The target was a DUF302 domain-containing protein from Acidihalobacter.

Target sequence: MGRQLAAVGLLTTVATTTAFAAGTAFVSQASHQGFNATVSALKRSVASNGLMVMGKINQQRILSMTGLQLKGAESFLVGNPTVGKKLFAMDPAVGAVIPARMYVWVKGGTTYVGYFEPSHLMGSINPKLTMPGKMMDKKFAAIAHDATR

Its site ran from a helix bearing Lys43, Arg44, Ala47 and Ser48, through a loop at Gly50 and Leu51, into a strand spanning Met52 to Lys56. Asn80, Pro81 and Thr82 lay alongside. The binder was a helical miniprotein of 65 residues.

Starting sequence: MTVKEEAKAKLRKVIAKTDDEEAKENAESAILAVEAAKTDENVRGFAFFFAVKHIDVYRKIIGPP

The two are predicted to dock like this:
């Protein structure tokens, strides 16, 4: 009996205790810079990749009202109205996932940039949007790389 | 003036004249997007987005978008 431990439930720690993101469209990477520098670099790279920050939510500031003290957490809605015109003409349901979100946060003293791949989000709305989404994936990967340099 | 130069001039005028810090920040961001834009259509889209987002500020300083 002592064997089942069996501890099997405990020994499946990889499946149950890890921050398992395998097989998801979520992409994240650590920054070599602090939070403010990462955000500044992200904003510049969004522009140089032909996009615009169209909105933002500062979760750090909002959640501080609850007593939660985050070191940095801010979301950016990233898009281009001219591209949006074409995507909405294909399927206006795409508005559920565009403009697409990029997120910057701090954990354990390290700043991260993350986003869900546009191709995955847009493709889940309508398969015909997967290819336009893949074009956006390249831009978002470039922005995340530039922001975290 | 080109479409890009005209858009930037209007955005710079907003920055110079408004006391709305959010509008200043967003106008500065819009200038970066307009400068990097490769087509007049993109320039107009970026400039129009700013004008609508900050319509009260824009109308006061520039006029209707």
């Amino acid at each position: 009996m002592g064997r089942q431990l069996a501890a099997v439930g405990l020994l499946t720690t990889v499946a149950t205790t890890t921050a398992f993101a395998a097989g998801t469209a979520f992409v994240s990477q650590a920054s070599h810079q602090g939070f403010n520098a990462t955000v500044s670099a992200l904003k510049r790279s969004v522009a140089s990749n032909g996009l615009m920050v169209m909105g933002k939510i500062n979760q750090q500031r909002i959640l501080s009202m609850t007593g939660l003290q985050l070191k940095g957490a801010e979301s950016f809605l990233v898009g281009n109205p001219t591209v949006g015109k074409k995507l909405f003409a294909m399927d206006p349901a795409v508005g559920a996932v565009i403009p697409a979100r990029m997120y910057v946060w701090v954990k354990g003293g390290t700043t991260y940039v993350g986003y869900f791949e546009p191709s995955h989000l847009m493709g889940s709305i309508n398969p015909k949007l997967t290819m336009p989404g893949k074009m956006m994936d390249k831009k978002f990967a470039a922005i995340a790389h530039d922001a975290t340099r | 003036m080109t479409v890009k130069e005209e858009a930037k001039a209007k955005l710079r005028k907003v920055i110079a004249k408004t006391d709305d810090e959010e509008a200043k920040e967003n106008a500065e961001s819009a200038i970066l997007a307009v400068e990097a834009a490769k087509t007049d259509e993109n320039v107009r889209g970026f400039a129009f987005f700013f004008a609508v987002k900050h319509i009260d500020v824009y109308r006061k300083i520039i006029g209707p978008p």

Binder helix 2 faced the target's helix and strand, while helix 3 laid Phe46 and Phe49 against the target's Met52 and its neighbours. All structures and binding effects here were computed, not measured. Each variant was compared with the reference, the best design up to that point.

With valine in place of Ala36 and aspartate in place of Glu41, predicted binding worsened. Ala36 in helix 2 had grazed the target's Ala47 and Ser48, and Glu41 in helix 3 had rested on its Thr82. The variant could not be placed reliably on the target, so neither mutation could be singled out.

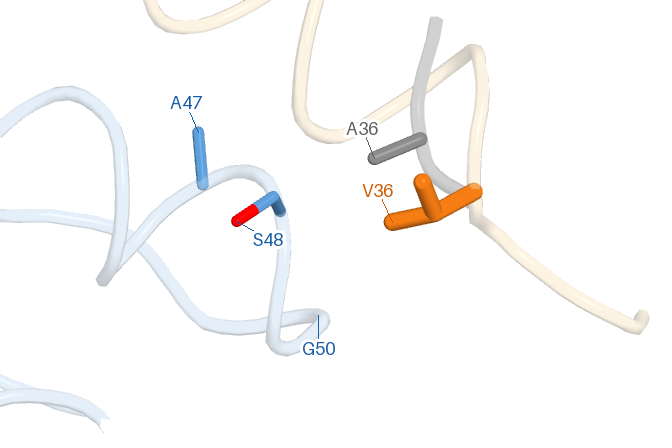
Valine (orange) in place of Ala36 (gray), with target Ala47, Ser48 and Gly50 (blue). These views use one predicted model apiece and draw its polar contacts as dashes; the text follows the consensus of the predictions, so the two can differ.

As a result of phenylalanine in place of Ala36, predicted affinity increased. The ring lay against target Ala47 and Ser48, and binder Leu32 also came to touch that alanine. Such small residues probably left a shallow surface that a ring could cover better than a methyl group. This became the reference.

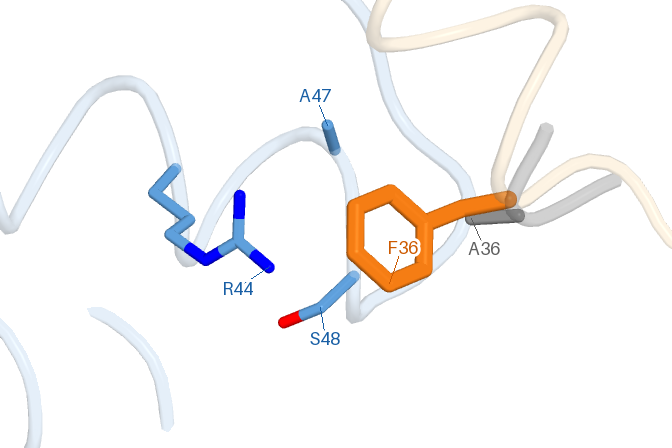
Phenylalanine in place of Ala36, with target Arg44, Ala47 and Ser48.

The variant with aspartates in place of Ser29 and Asn42 was predicted to outperform the reference. Ser29 in helix 2 had lacked a steady partner, whereas Asp29 formed salt bridges with target Lys43 and Lys56 and touched Val53. In helix 3, Asp42 kept the hydrogen bond to target Thr82. Binder Asn26 also gained one to target Lys56. Charge pairing was a plausible cause, though the mutations were not tested separately. Both were kept.

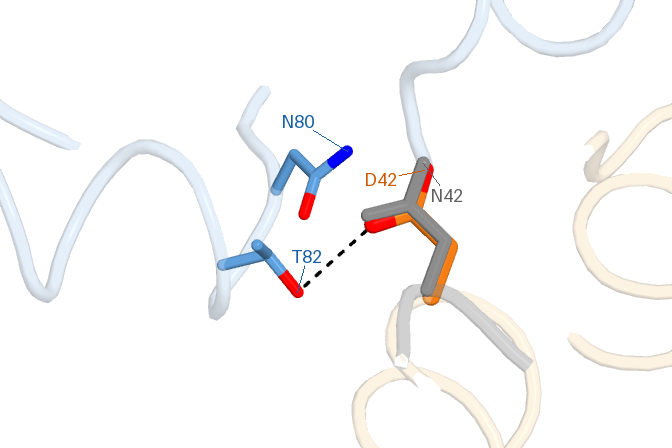
Aspartate in place of Asn42, with target Asn80 and Thr82.

When lysine in place of Arg12 and alanine in place of Gly45 were modelled, the complex was essentially unaffected. Position 12 in helix 1 had no lasting target contact either way. The new methyl in helix 3 met target Pro81, which glycine had hardly reached, but the pair brought no clear benefit and was dropped.

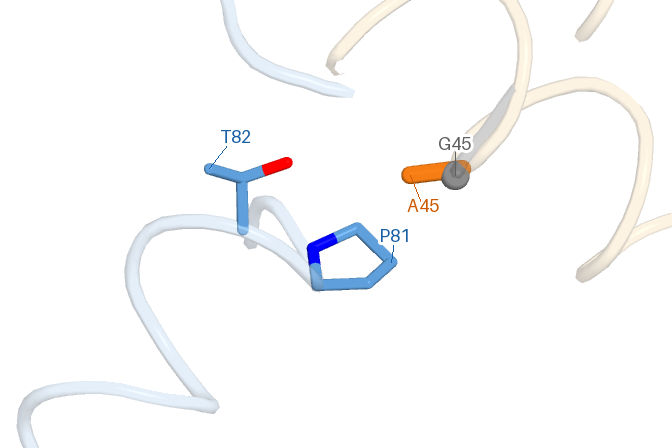
Alanine in place of Gly45, with target Pro81 and Thr82.

Predicted binding with lysine in place of Asp42 worsened. The hydrogen bond to target Thr82 disappeared, and the lysine only brushed Gly50 and Asn80. Binder Glu41 also left that threonine. Losing a short hydrogen-bond acceptor apparently outweighed new contacts from binder Phe49 and Lys53, and Asp42 stayed.

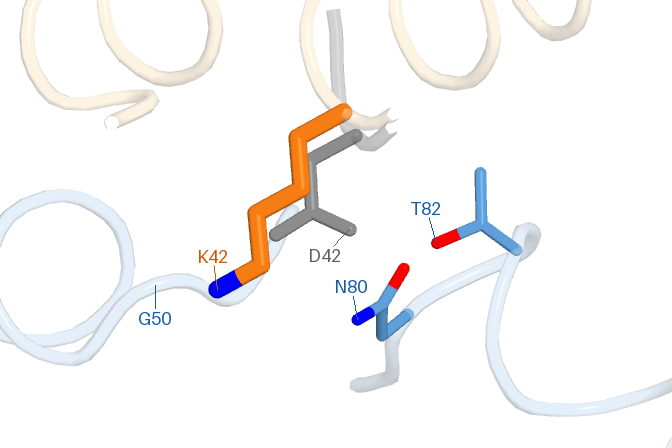
Lysine in place of Asp42, with target Gly50, Asn80 and Thr82.

With methionine in place of Phe36 and arginine in place of Asp42, computed affinity fell sharply. Methionine still covered target Ala47 and Ser48 but missed Arg44, which the ring had reached, and binder Leu32 lost its contact with target Ala47. Arginine, like lysine before it, gave up the hydrogen bond to target Thr82. Both sites may have contributed, and neither mutation was kept.

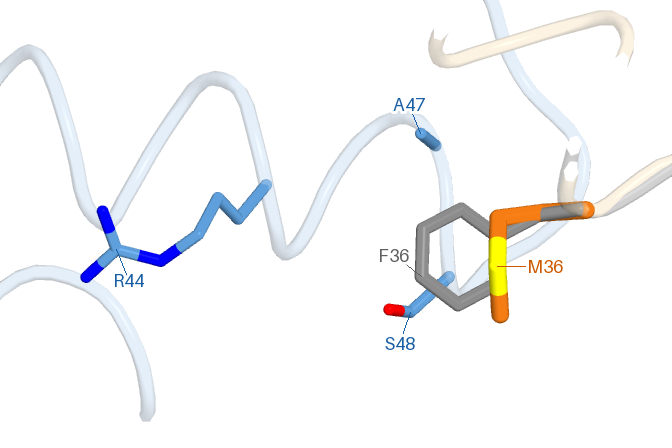
Methionine in place of Phe36, with target Arg44, Ala47 and Ser48.

The variant with glutamine in place of Glu25 and serine in place of Ala33, both in helix 2, was predicted to match the reference. Either residue at 25 only skimmed target Lys56. Serine stayed against target Met52 and added a hydrogen bond to the Leu51 backbone, perhaps just repaying the cost of taking its hydroxyl out of water. The reference stood.

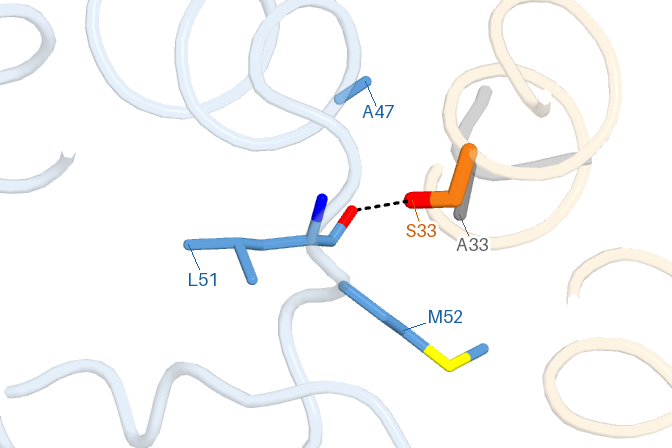
Serine in place of Ala33, with target Ala47, Leu51 and Met52.

Modelling leucine in place of the binder's Ala47 left the complex about as stable as before. Neither side chain at this helix 3 position engaged the target, so the extra bulk presumably had nothing to offer the interface. Alanine stayed.

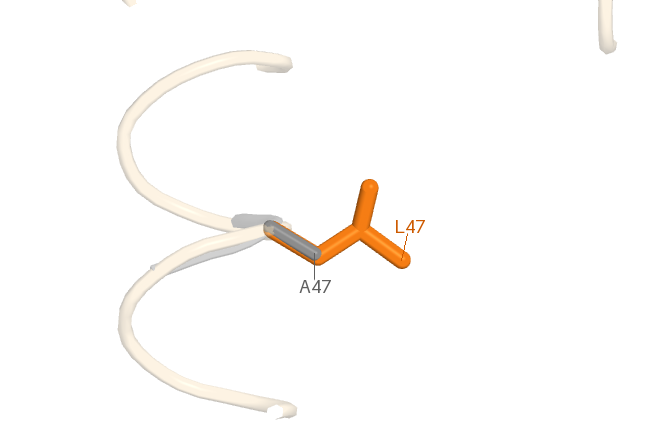
Leucine in place of binder Ala47, with no target residue near enough to draw.

With glutamine in place of Asn26 and alanine in place of Gly45, predicted binding improved. The longer amide in helix 2 traded a hydrogen bond to target Lys56 for one to the Val53 backbone, and lay against Met54. Ala45 again met target Pro81. Binder Lys53 bonded to the target's Met54 backbone, while Asp29 lost its salt bridge to target Lys56. Since Ala45 had shown no benefit earlier, glutamine's reach to the strand was the likelier cause, though the two may have cooperated. Both entered the reference.

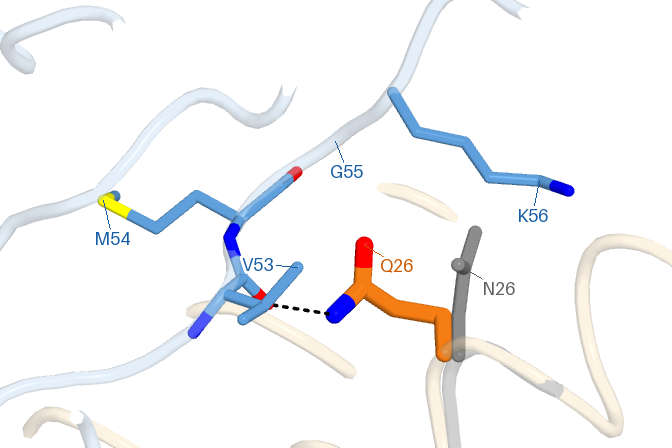
Glutamine in place of Asn26, with target Val53, Met54, Gly55 and Lys56.

As a result of threonine in place of Ala45 and tryptophan in place of Phe46, expected affinity decreased. Threonine still touched target Pro81, and tryptophan kept the ring's partners, target Leu51, Met52, Asn80 and Pro81. Over in helix 2, however, Glu25 and Leu32 lost contacts, suggesting that the added bulk shifted how the binder sat. The pair was discarded.

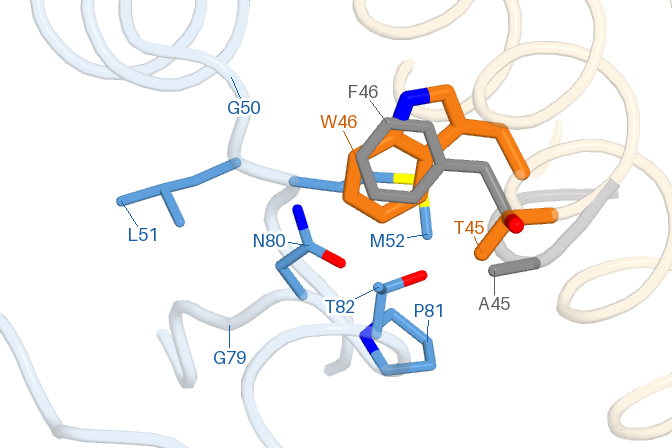
Tryptophan in place of Phe46 and threonine in place of Ala45, with target Leu51, Met52, Asn80 and Pro81.

The variant with glutamine in place of Leu32 and tryptophan in place of Phe49 performed worse than the reference in the prediction. Leucine had nestled against target Lys43 and Ala47, which the polar glutamine scarcely touched. Tryptophan still covered target Met52 and Met54, but binder Gln26 and Lys53 lost their contacts with Met54. Either weaker packing or crowding at the strand could have been responsible, and neither mutation was retained.

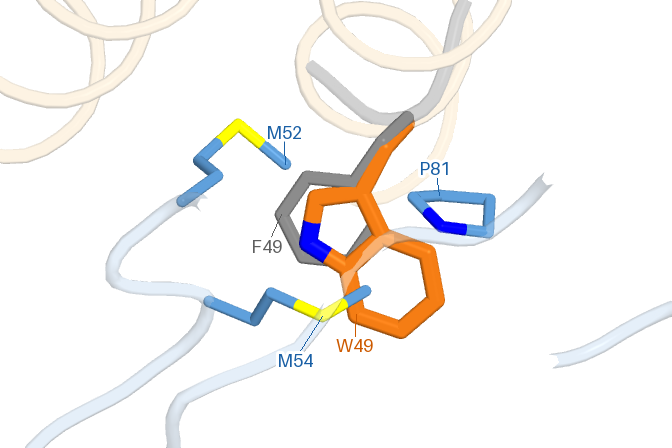
Tryptophan in place of Phe49, with target Met52, Met54 and Pro81.

When phenylalanine in place of Asp29 and tyrosine in place of Ala33 were modelled, the complex was strongly destabilized. Phe29 touched target Lys43 but could not pair with its charge, and binder Glu25 lost its salt bridges to both target lysines. Tyrosine kept alanine's contact with target Met52, reached Ala47 and bonded to the Val53 backbone. Those gains apparently could not make up for lost charge pairing or the strain of fitting two rings. The reference was unchanged.

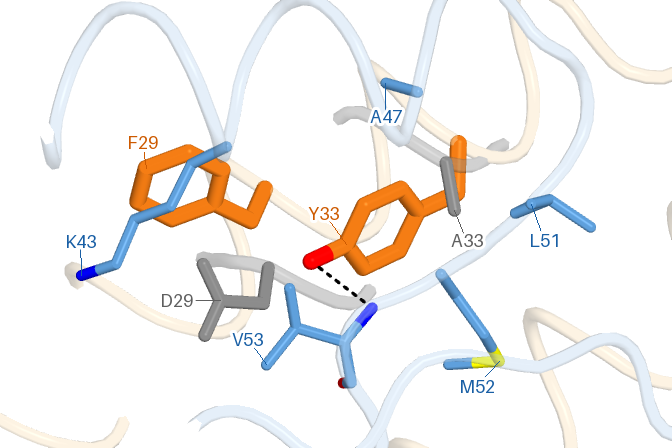
Tyrosine in place of Ala33 and phenylalanine in place of Asp29, with target Lys43, Ala47, Met52 and Val53.

Predicted binding with asparagine in place of Gln26 and alanine in place of Phe36 worsened. Restoring these starting residues moved the amide from the target's Val53 backbone back to Lys56 and uncovered Ser48. Supporting contacts from binder Leu32 and Lys53 went too. This fitted a role for reach at either position, and Gln26 and Phe36 stayed.

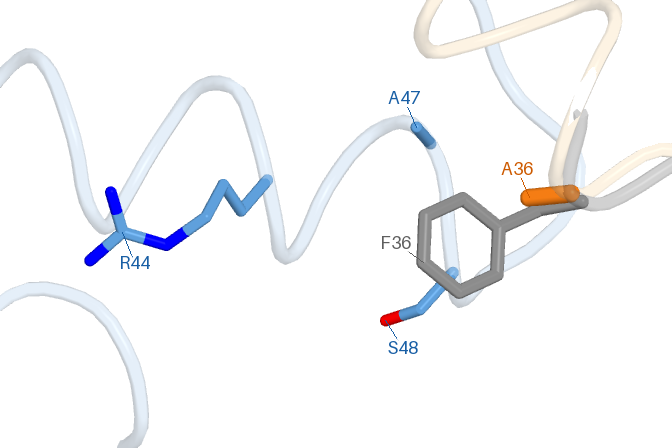
Alanine in place of Phe36, with target Arg44, Ala47 and Ser48.

With glutamate in place of Ala16, computed affinity held. This helix 1 position made no consistent target contact before or after, so the new charge probably found no partner. It was not adopted.

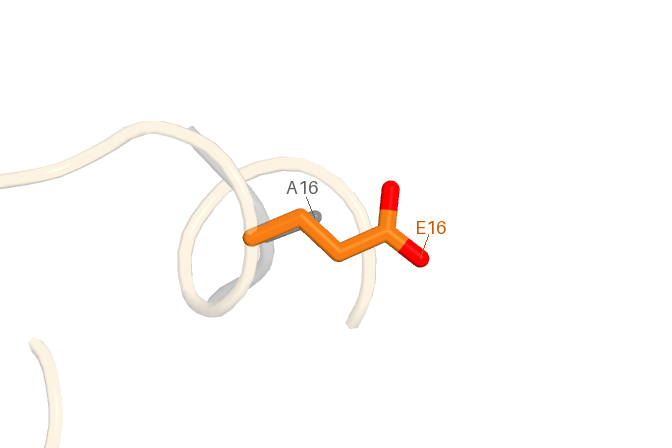
Glutamate in place of Ala16, with no target residue near enough to draw.

The variant with threonine in place of Glu25 and tyrosine in place of Phe36 was predicted to perform on par with the reference. Tyrosine covered target Ala47 and Ser48 as phenylalanine had. Threonine gave up the salt bridges to target Lys43 and Lys56, suggesting that these were dispensable with Asp29 present, unless tyrosine compensated. Neither was carried forward.

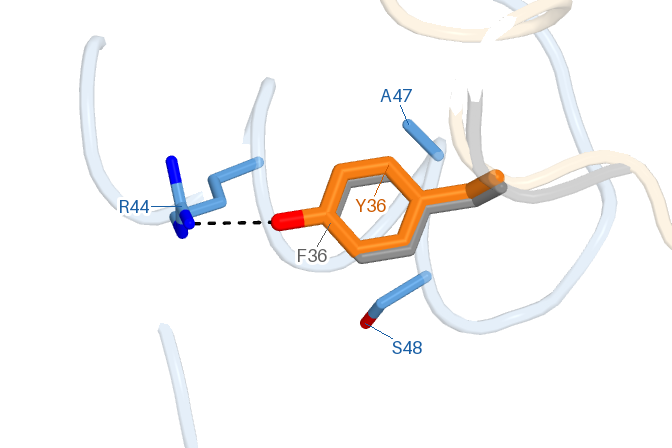
Tyrosine in place of Phe36, with target Arg44, Ala47 and Ser48.

When arginine in place of Glu41 was modelled, the complex was little affected. Both side chains leaned on target Thr82, so that contact seemed to depend on their methylene groups more than their charge. Glu41 remained.

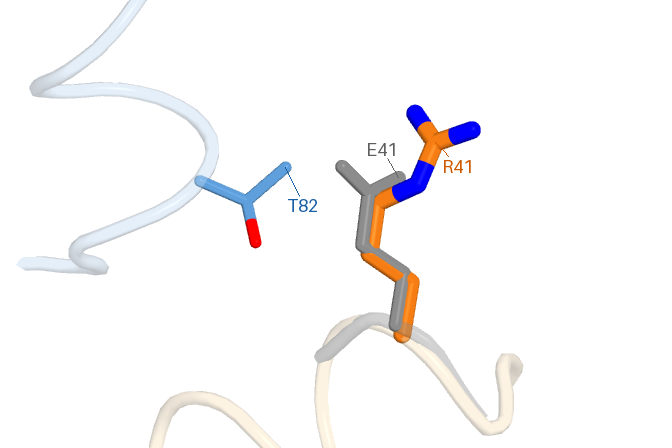
Arginine in place of Glu41, with target Thr82.

With histidine in place of Phe36 and tyrosine in place of Phe46, predicted binding held. Histidine kept a flat ring over target Ala47 and Ser48. Tyrosine lost contact with target Leu51 but hydrogen-bonded to Asn80 and the Gly50 backbone, possibly an even exchange. Neither was taken up.

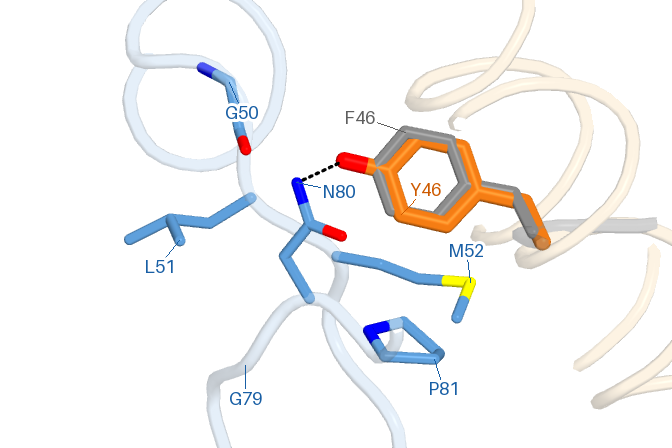
Tyrosine in place of Phe46, with target Gly50, Leu51, Met52, Asn80 and Pro81.

The best design overall thus carried Gln26, Asp29, Phe36, Asp42 and Ala45. It was predicted to bind far better than the start, with a confidently modelled interface.

Final sequence: MTVKEEAKAKLRKVIAKTDDEEAKEQAEDAILAVEFAKTDEDVRAFAFFFAVKHIDVYRKIIGPP

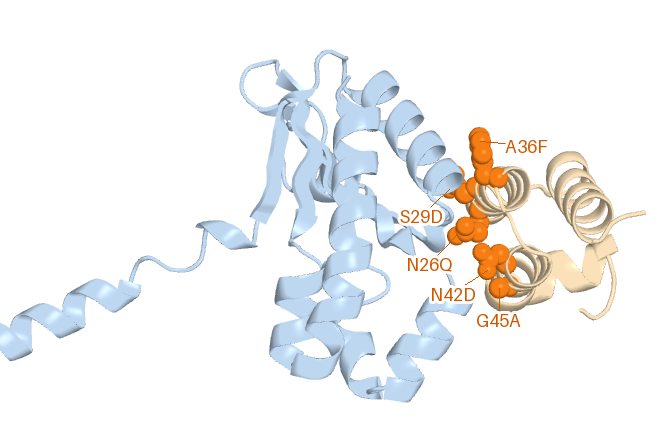
The final complex, with the target pale blue, the binder pale orange and side chains that differ from the start as orange spheres.

For this target, the predictions favored an interface carried by binder helices 2 and 3. On helix 2, that meant an acid at 29 beside target Lys43, glutamine at 26 reaching the strand backbone, leucine at 32 and a small residue at 33. The best-isolated gain was a ring at 36 over target Ala47 and Ser48, where tyrosine and histidine also appeared acceptable.

On helix 3, they favored a short hydrogen-bond acceptor at 42 for target Thr82, a small residue at 45 against Pro81, and phenylalanine-sized rings at 46 and 49 around the target's methionines, with binder Lys53 bonding to the strand backbone. Binder positions 12, 16, 25, 41 and 47 tolerated the changes tried. The predictions argued against long cations at 42 and, less certainly because the mutations came in pairs, against tryptophan at 46 or 49, a polar residue at 32, and bulky aromatics at 29 and 33.